A histidine sits on a loop just past the end of a short strand in the target, a nucleotidyltransferase. A 67-residue minibinder was modelled against that strand and loop. All structures and binding effects here were predicted from computer-built interfaces, not measured.

Target sequence: METPSDFRELLALFNDARVEYLLVGGYALAHHGAPRYTGDMDLFVRATPENATRVLEALAAFGFGALGLTQADFCEPDQVIQLGHPPVRIDLLTGLDGVSWDDAMRAPEPATLDGVPVNVIGREAFIANKRAAGRPSDLADLDALR

Starting binder: MEKKNHKFRVKYFDIKGKRRIHFLKYKNVTFEEGLKKVREYVKEVRKENDNKIRLTLLDEDGKIIEQ

Structure prediction before any mutation:
Amino acid sequence: METPSDFRELLALFNDARVEYLLVGGYALAHHGAPRYTGDMDLFVRATPENATRVLEALAAFGFGALGLTQADFCEPDQVIQLGHPPVRIDLLTGLDGVSWDDAMRAPEPATLDGVPVNVIGREAFIANKRAAGRPSDLADLDALR
Amino acid sequence: MEKKNHKFRVKYFDIKGKRRIHFLKYKNVTFEEGLKKVREYVKEVRKENDNKIRLTLLDEDGKIIEQ
Repeated sequence: METPSDFRELLALFNDARVEYLLVGGYALAHHGAPRYTGDMDLFVRATPENATRVLEALAAFGFGALGLTQADFCEPDQVIQLGHPPVRIDLLTGLDGVSWDDAMRAPEPATLDGVPVNVIGREAFIANKRAAGRPSDLADLDALR
Repeated sequence: MEKKNHKFRVKYFDIKGKRRIHFLKYKNVTFEEGLKKVREYVKEVRKENDNKIRLTLLDEDGKIIEQ
């Protein structure tokens, strides 16, 4: 499975700007032992003014500068900011059901995505998020874990 | 007919009440071509939400194109 070049580029820019984020969603599911193809990249970003500034800097370098993105877009909890659409879709989330940022950061797991270092949401926080979301697909994802 | 990168925003609350903002870029298109592409995308967003949402399509300057 290959990550589109845009995913790799965004992650590198987030790392260069020292954005606080965790890989979640389908790539995190694959990391925790239920490998499957995913076309979307989902990133949980810390919702603070300082991190919002870093996100904006990275997105400007990625080609989404000044076009209506604001600090508020990344400071307000429980928002999904989607960049693009399939097959190249990146979701930036400021909240997860049932899991705070502090909860998510208790046991992050280091990994790489197409050669770029990333941190994946830890297994316990991943499980807590899926249970809180509670859709049949979320519960099925839990059944697929070891 | 000038081709360049055209950008759009789509804003809505999904059927679960979560606020969603989509930023879309279409490379090397006329404005009319980009508008057609984003309108097709908006139709898919509506279908994914059981055609029960109200959404706003905006251009890159934040001017409302459709509601």

That histidine, target His85, touched binder Leu24, Tyr26 and Tyr41. The binder's second strand paired its backbone with target Val80, Gln82 and Gly84, while binder Phe23 lay against a hydrophobic patch. Every swap below was in the binder, and each mutant was built on and compared with the reference, the best design up to that point.

## Mutant 1: position 22

With p.His22Ala, predicted affinity rose. This second-strand histidine had hydrogen-bonded to target Gln82, whereas alanine only rested against it, so the bond was apparently dispensable. The mutant became the reference.

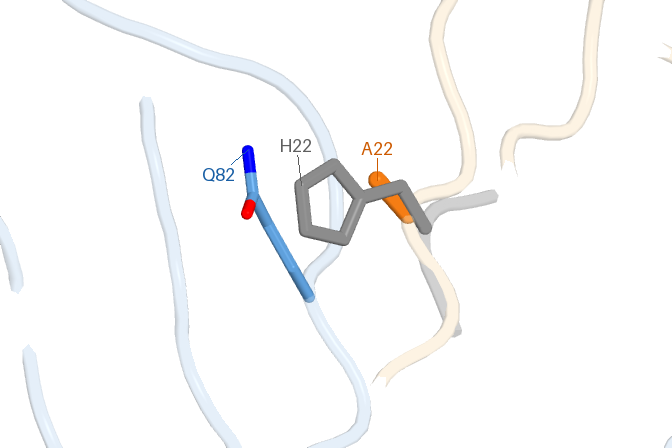
p.His22Ala beside target Gln82, with the old side chain gray, the new one orange and target residues blue. In every panel, a dashed line is a polar contact in that particular model; the text counts only contacts that most of the models share.

## Mutant 2: positions 7 and 20

Together, p.Lys7Gln and p.Arg20Trp raised predicted affinity sharply, and both were kept. On the first strand, Gln7 reached target Leu67. On the second, Trp20 covered target Val80 as arginine had, but without placing a positive charge near target Arg89. Relief of that repulsion is a plausible reason, though neither swap was tested alone.

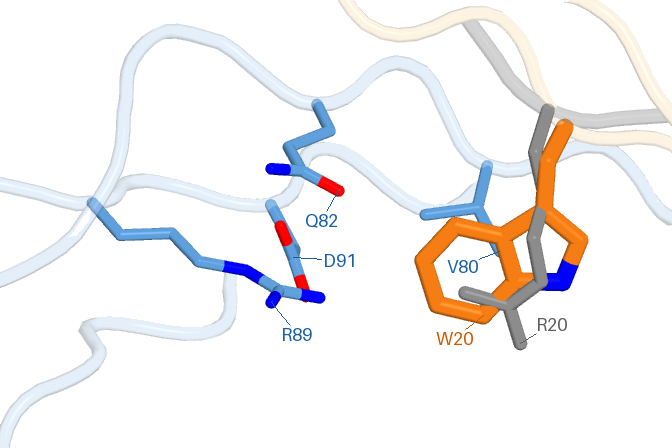
p.Arg20Trp near target Val80, Gln82, Arg89 and Asp91.

## Mutant 3: positions 23 and 24

The pair p.Phe23Ile and p.Leu24Phe was predicted to be harmful and was dropped. Ile23 kept the backbone pairing but traded target Ile81 for Leu83, while Phe24 touched target Gly84 as well as His85. Isoleucine may fill the hydrophobic patch less well than a ring.

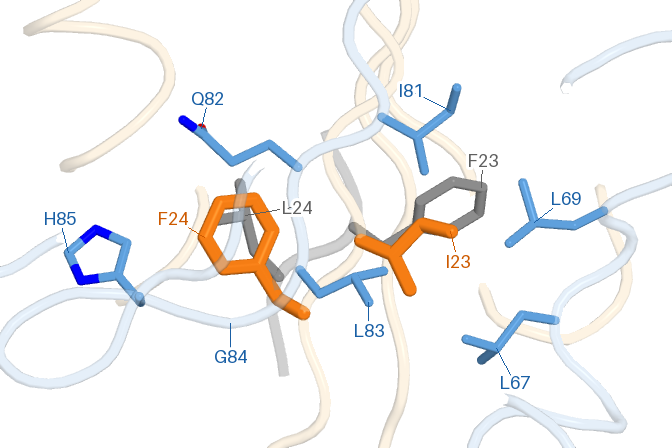
p.Phe23Ile and p.Leu24Phe among target Leu67, Leu69, Ile81, Leu83, Gly84 and His85.

## Mutant 4: positions 18, 21, 22 and 25

Predicted affinity fell steeply with p.Lys18Ser, p.Ile21Val, p.Ala22Met and p.Lys25Ala, all on the pairing strand. No reliable complex emerged, and the reference stood. Serine could not reproduce Lys18's salt bridge to target Asp78, but any of the swaps might have contributed.

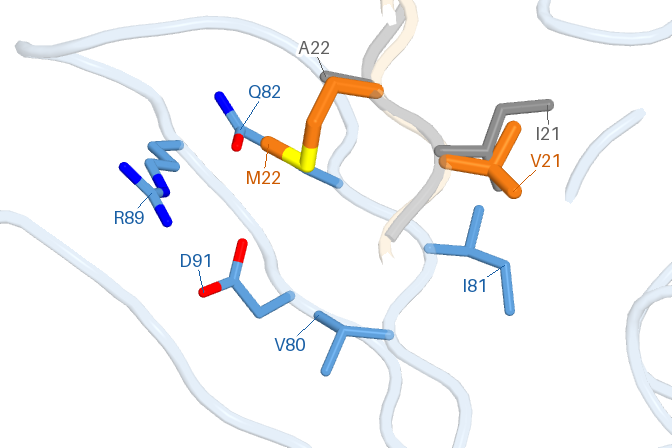
p.Ile21Val and p.Ala22Met, laid onto the earlier design's pose, near target Val80, Ile81 and Gln82.

## Mutant 5: positions 24 and 26

Combining p.Leu24Gln with p.Tyr26Phe lowered predicted affinity, so neither stayed. Phe26 still leaned on target His85, but Gln24 gave up leucine's contact with that ring for a hydrogen bond to the target Gly84 backbone. That may have been a poor trade.

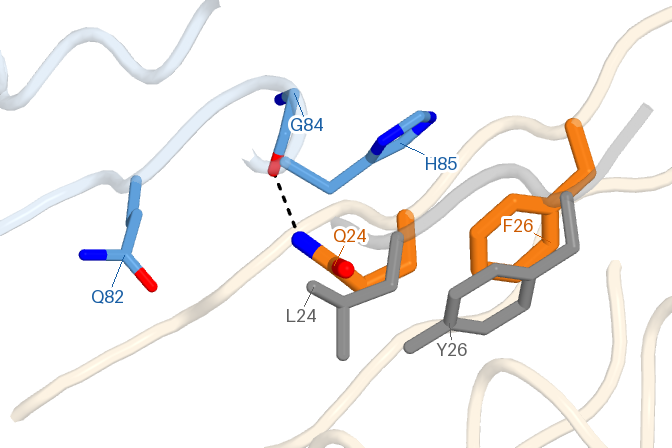
p.Leu24Gln and p.Tyr26Phe by target Gln82, Gly84 and His85.

## Mutant 6: positions 19, 22, 24 and 41

The set p.Arg19Phe, p.Ala22Met, p.Leu24Met and p.Tyr41Pro was predicted to be very harmful and was discarded. Its placement on the target was uncertain. The new side chains could not replace the hydrogen bonds from Arg19 to target Gln79 or from Tyr41 to target Gln82, and proline may also have disrupted the binder's helix.

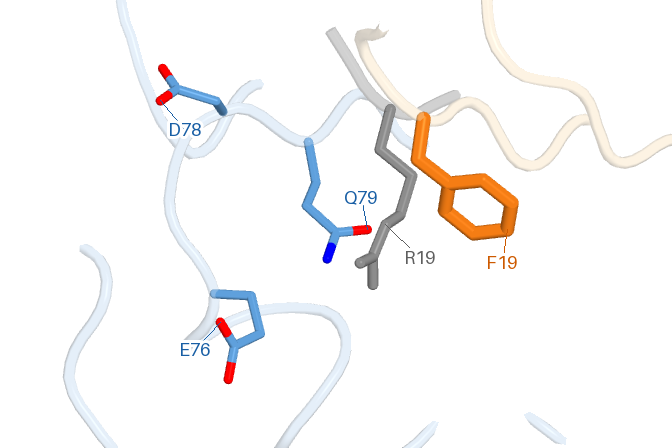
p.Arg19Phe near target Glu76, Asp78 and Gln79.

## Mutant 7: positions 18 and 22

After p.Lys18Arg and p.Ala22Phe, predicted affinity plunged, with no trustworthy binding mode, and the reference was retained. Arginine preserved the charge facing target Asp78, so the likelier problem was a bulky ring where alanine had met target Gln82.

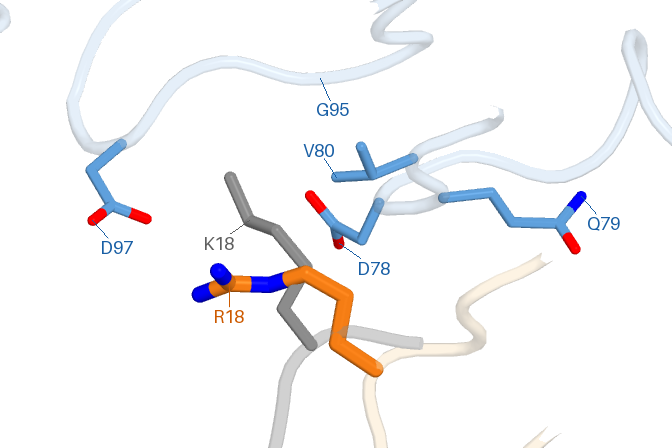
p.Lys18Arg near target Asp78, Val80, Gly95 and Asp97.

## Mutant 8: positions 16, 18, 22 and 60

The swaps p.Lys16Arg, p.Lys18Arg, p.Ala22Leu and p.Glu60Val were jointly predicted to be helpful, and all entered the reference. Arg18 kept the salt bridge to target Asp78, added one to Asp97 and hydrogen-bonded to the Gly95 backbone, showing that arginine could fit here. In the binder's loop, Arg16 retained lysine's bridge to target Asp97 and newly packed against Ala133 and Arg135. Leu22 rested on target Gln82, and Val60 had no stable contact. Credit could not be divided among them.

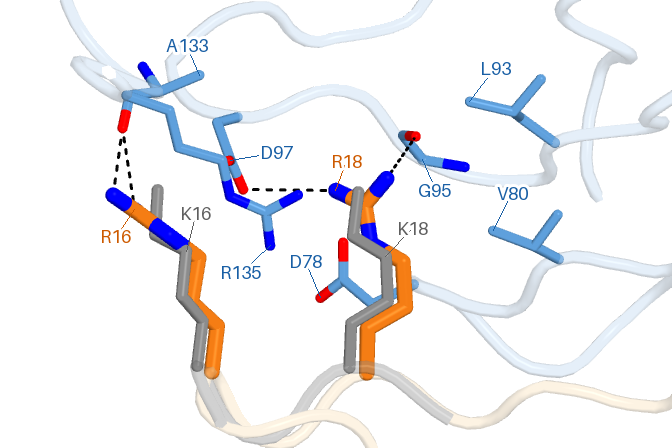
p.Lys18Arg and p.Lys16Arg among target Asp78, Gly95, Asp97, Ala133 and Arg135.

## Mutant 9: position 24

On its own, p.Leu24Val reduced predicted affinity. Valine still touched target His85 but no longer Gly84, and binder Arg16 lost its hydrogen bond to the target Ala133 backbone. Leucine's shape seemed to suit this loop better, and it stayed.

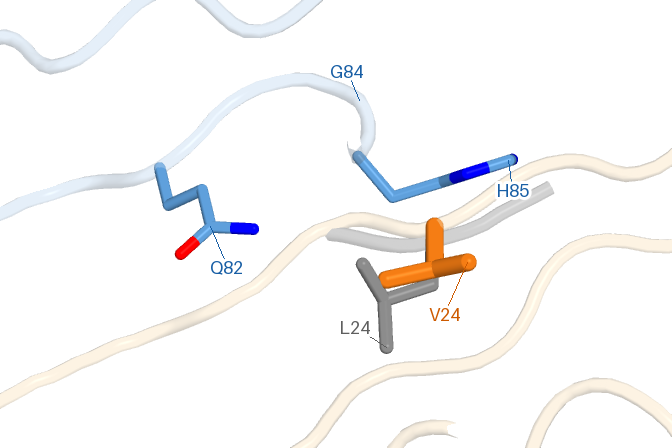
p.Leu24Val beside target Gly84 and His85.

## Mutant 10: positions 18 and 25

A large fall in predicted affinity followed p.Arg18Asn and p.Lys25Arg, and both were rejected. The model found no dependable pose. Lys25 had only grazed target His85, so losing Arg18's reach to the acidic target Asp78 and Asp97 seemed the likelier cost.

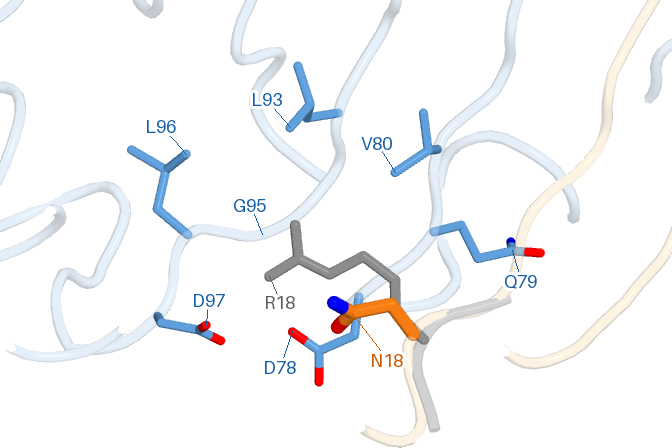
p.Arg18Asn near target Asp78, Val80, Gly95 and Asp97.

## Mutant 11: positions 16 and 25

The combination of p.Arg16Gln and p.Lys25Arg was predicted to be harmless but no improvement, leaving the reference unchanged. Gln16 lost the salt bridge to target Asp97 but also removed a positive charge beside target Arg135, effects that may have cancelled. Arg25 made a backbone hydrogen bond to target His85. Its tolerance here pointed further to Asn18 as the previous mutant's problem.

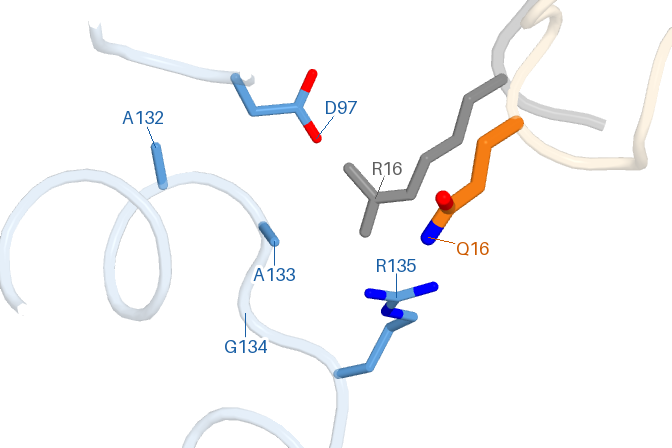
p.Arg16Gln near target Asp97, Ala133 and Arg135.

## Mutant 12: positions 14, 16, 25 and 27

With p.Asp14Glu, p.Arg16Leu, p.Lys25Asp and p.Lys27Ala, predicted affinity dropped heavily, and none was kept. The complex could not be modelled with confidence. Binder Asp14 had formed a salt bridge with target Arg135, and Arg16 with target Asp97. Disturbing both may have mattered, but the cause remained unresolved.

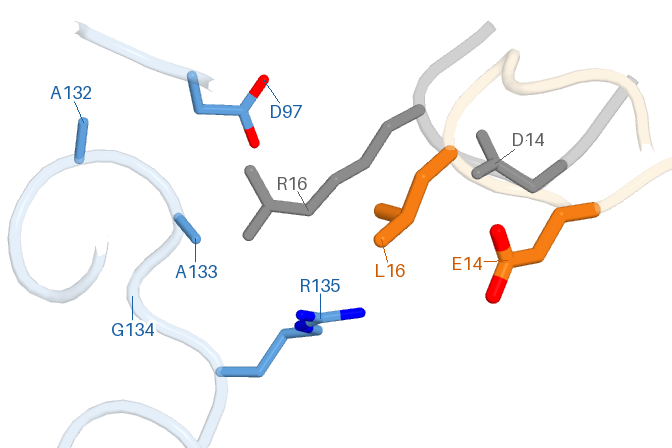
p.Arg16Leu and p.Asp14Glu near target Asp97, Ala133 and Arg135.

## Mutant 13: positions 22 and 48

Predicted affinity fell with p.Leu22Ala and p.Glu48Ala, so the reference held. Ala22 still met target Gln82, and helix position 48 had no lasting target contact either way. However, binder Leu24 slipped off target Gly84, and binder Tyr41 off target His85 and Pro86. Leu22 may have supported these neighbours, though it was not changed alone.

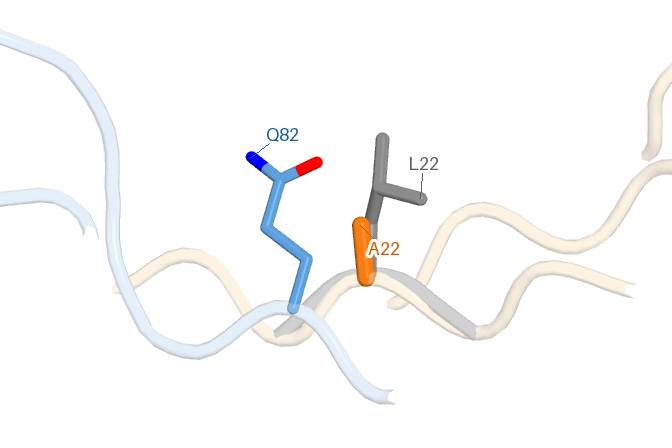
p.Leu22Ala beside target Gln82.

## Mutant 14: positions 23 and 41

The aromatic swaps p.Phe23Tyr and p.Tyr41Trp were predicted to be severely harmful and were abandoned. No convincing pose remained. Tyr23 would bring a hydroxyl into the hydrophobic patch, while Trp41 lacked the hydroxyl that let tyrosine bond to target Gln82 and Arg89. Either could have been responsible.

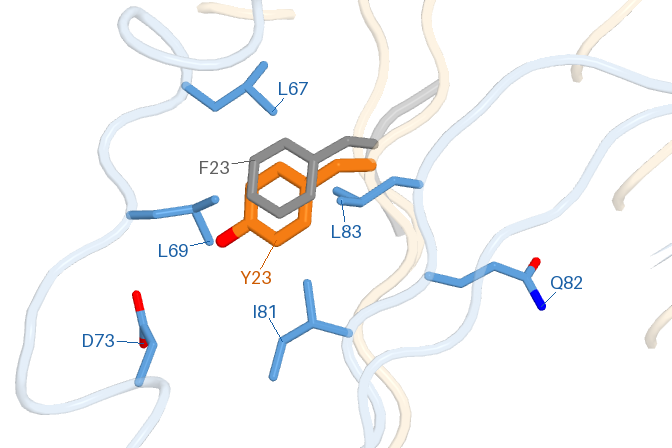
p.Phe23Tyr near target Leu67, Leu69, Ile81 and Leu83.

## Mutant 15: positions 21 and 24

Introducing p.Ile21Met and p.Leu24Asn lowered predicted affinity, and neither was carried forward. Like isoleucine, Met21 contributed only backbone bonds to target Val80 and Gln82. Asn24 lost target Gly84, as valine had, and binder Phe23 lost target Leu83, suggesting a looser fit at this end of the strand.

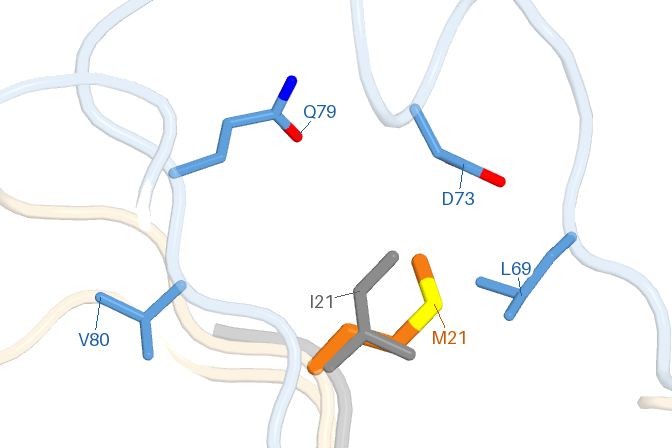
p.Ile21Met near target Leu69, Asp73, Gln79 and Val80.

## Mutant 16: positions 18 and 27

For p.Arg18Pro with p.Lys27Ile, predicted affinity fell a long way, and the reference remained. The binder had no well-defined position on the target. Lys27 had made no persistent contact, whereas proline removed Arg18's bridges to target Asp78 and Asp97 and probably distorted the pairing strand.

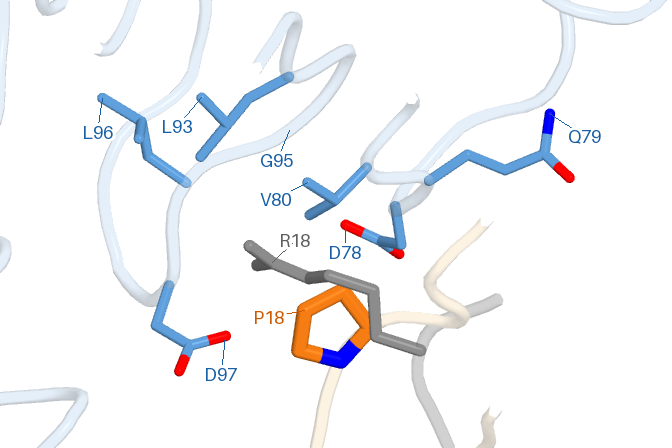
p.Arg18Pro near target Asp78, Val80, Gly95 and Asp97.

## Mutant 17: positions 18 and 21

Predicted affinity rose with p.Arg18His and p.Ile21Lys, and this mutant became the reference. Lys21 kept the backbone pairing, packed against target Ile81 and Asp73, and formed a salt bridge with the latter. His18 gave up arginine's salt bridges but still touched target Asp78 and hydrogen-bonded to Asp97. The new charge pair may explain the gain, although the swaps were not separated.

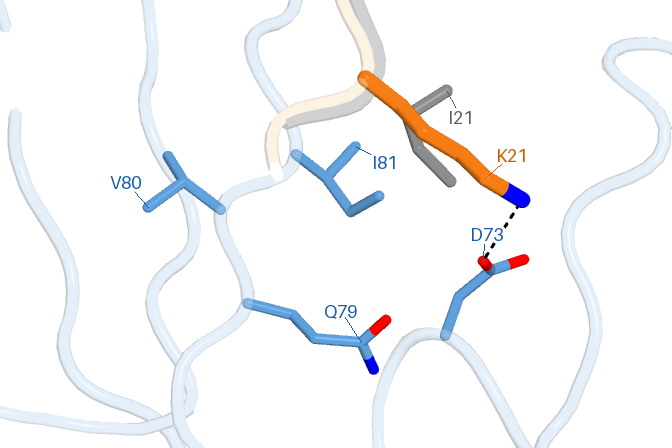
p.Ile21Lys near target Asp73, Gln79, Val80 and Ile81.

## Mutant 18: position 23

By itself, p.Phe23Ile was predicted to be harmful, so phenylalanine stayed. Isoleucine kept the backbone bonds and target Leu69 and Leu83, and gained Phe64, but lost Leu67 and Ile81. As in mutant 3, the smaller, branched side chain seemed to span the patch less well.

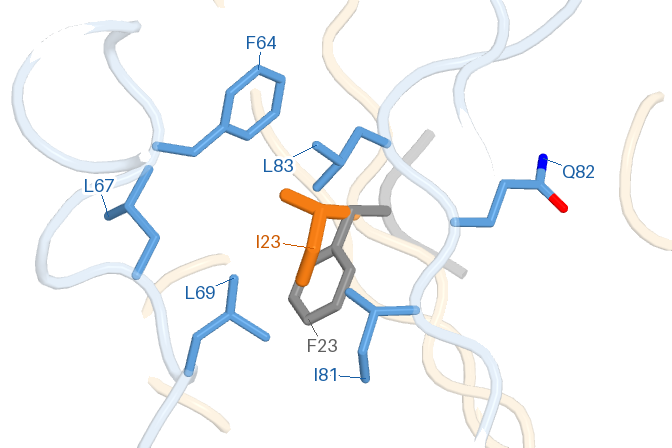
p.Phe23Ile among target Phe64, Leu67, Leu69, Ile81 and Leu83.

## What the target wants

Mutant 17 was the best design overall, with a confidently modelled interface and a predicted affinity far above the start. It carried p.Lys7Gln, p.Lys16Arg, p.Lys18His, p.Arg20Trp, p.Ile21Lys, p.His22Leu and p.Glu60Val.

Final binder: MEKKNHQFRVKYFDIRGHRWKLFLKYKNVTFEEGLKKVREYVKEVRKENDNKIRLTLLDVDGKIIEQ

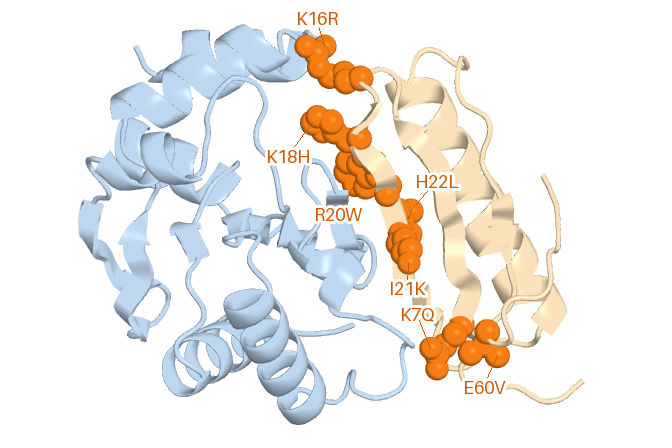
The final complex, with the target pale blue, the binder pale orange and side chains that differ from the start shown as orange spheres.

The predictions favor a binder strand, residues 19 to 23, paired backbone to backbone with the target between Asp78 and Gly84. On it they favor phenylalanine at 23 against target Leu67, Leu69, Ile81 and Leu83, and leucine at 24 beside the His85 loop. Single swaps supported both choices.

Evidence from combined swaps favors tryptophan rather than arginine at 20, over target Val80 and near Arg89, and lysine at 21 facing target Asp73. Position 18 did best with lysine, arginine or histidine, which can bond to target Asp78 or Asp97. At 22, against target Gln82, leucine or alanine was accommodated. Binder Tyr41 is worth keeping for its bonds to target Gln82 and Arg89 and its packing on His85.

The predictions argue against isoleucine at 23, valine or polar residues at 24, and serine, asparagine or proline at 18. Methionine or phenylalanine at 22 and replacements for Tyr41 also look risky, though they appeared only alongside other swaps.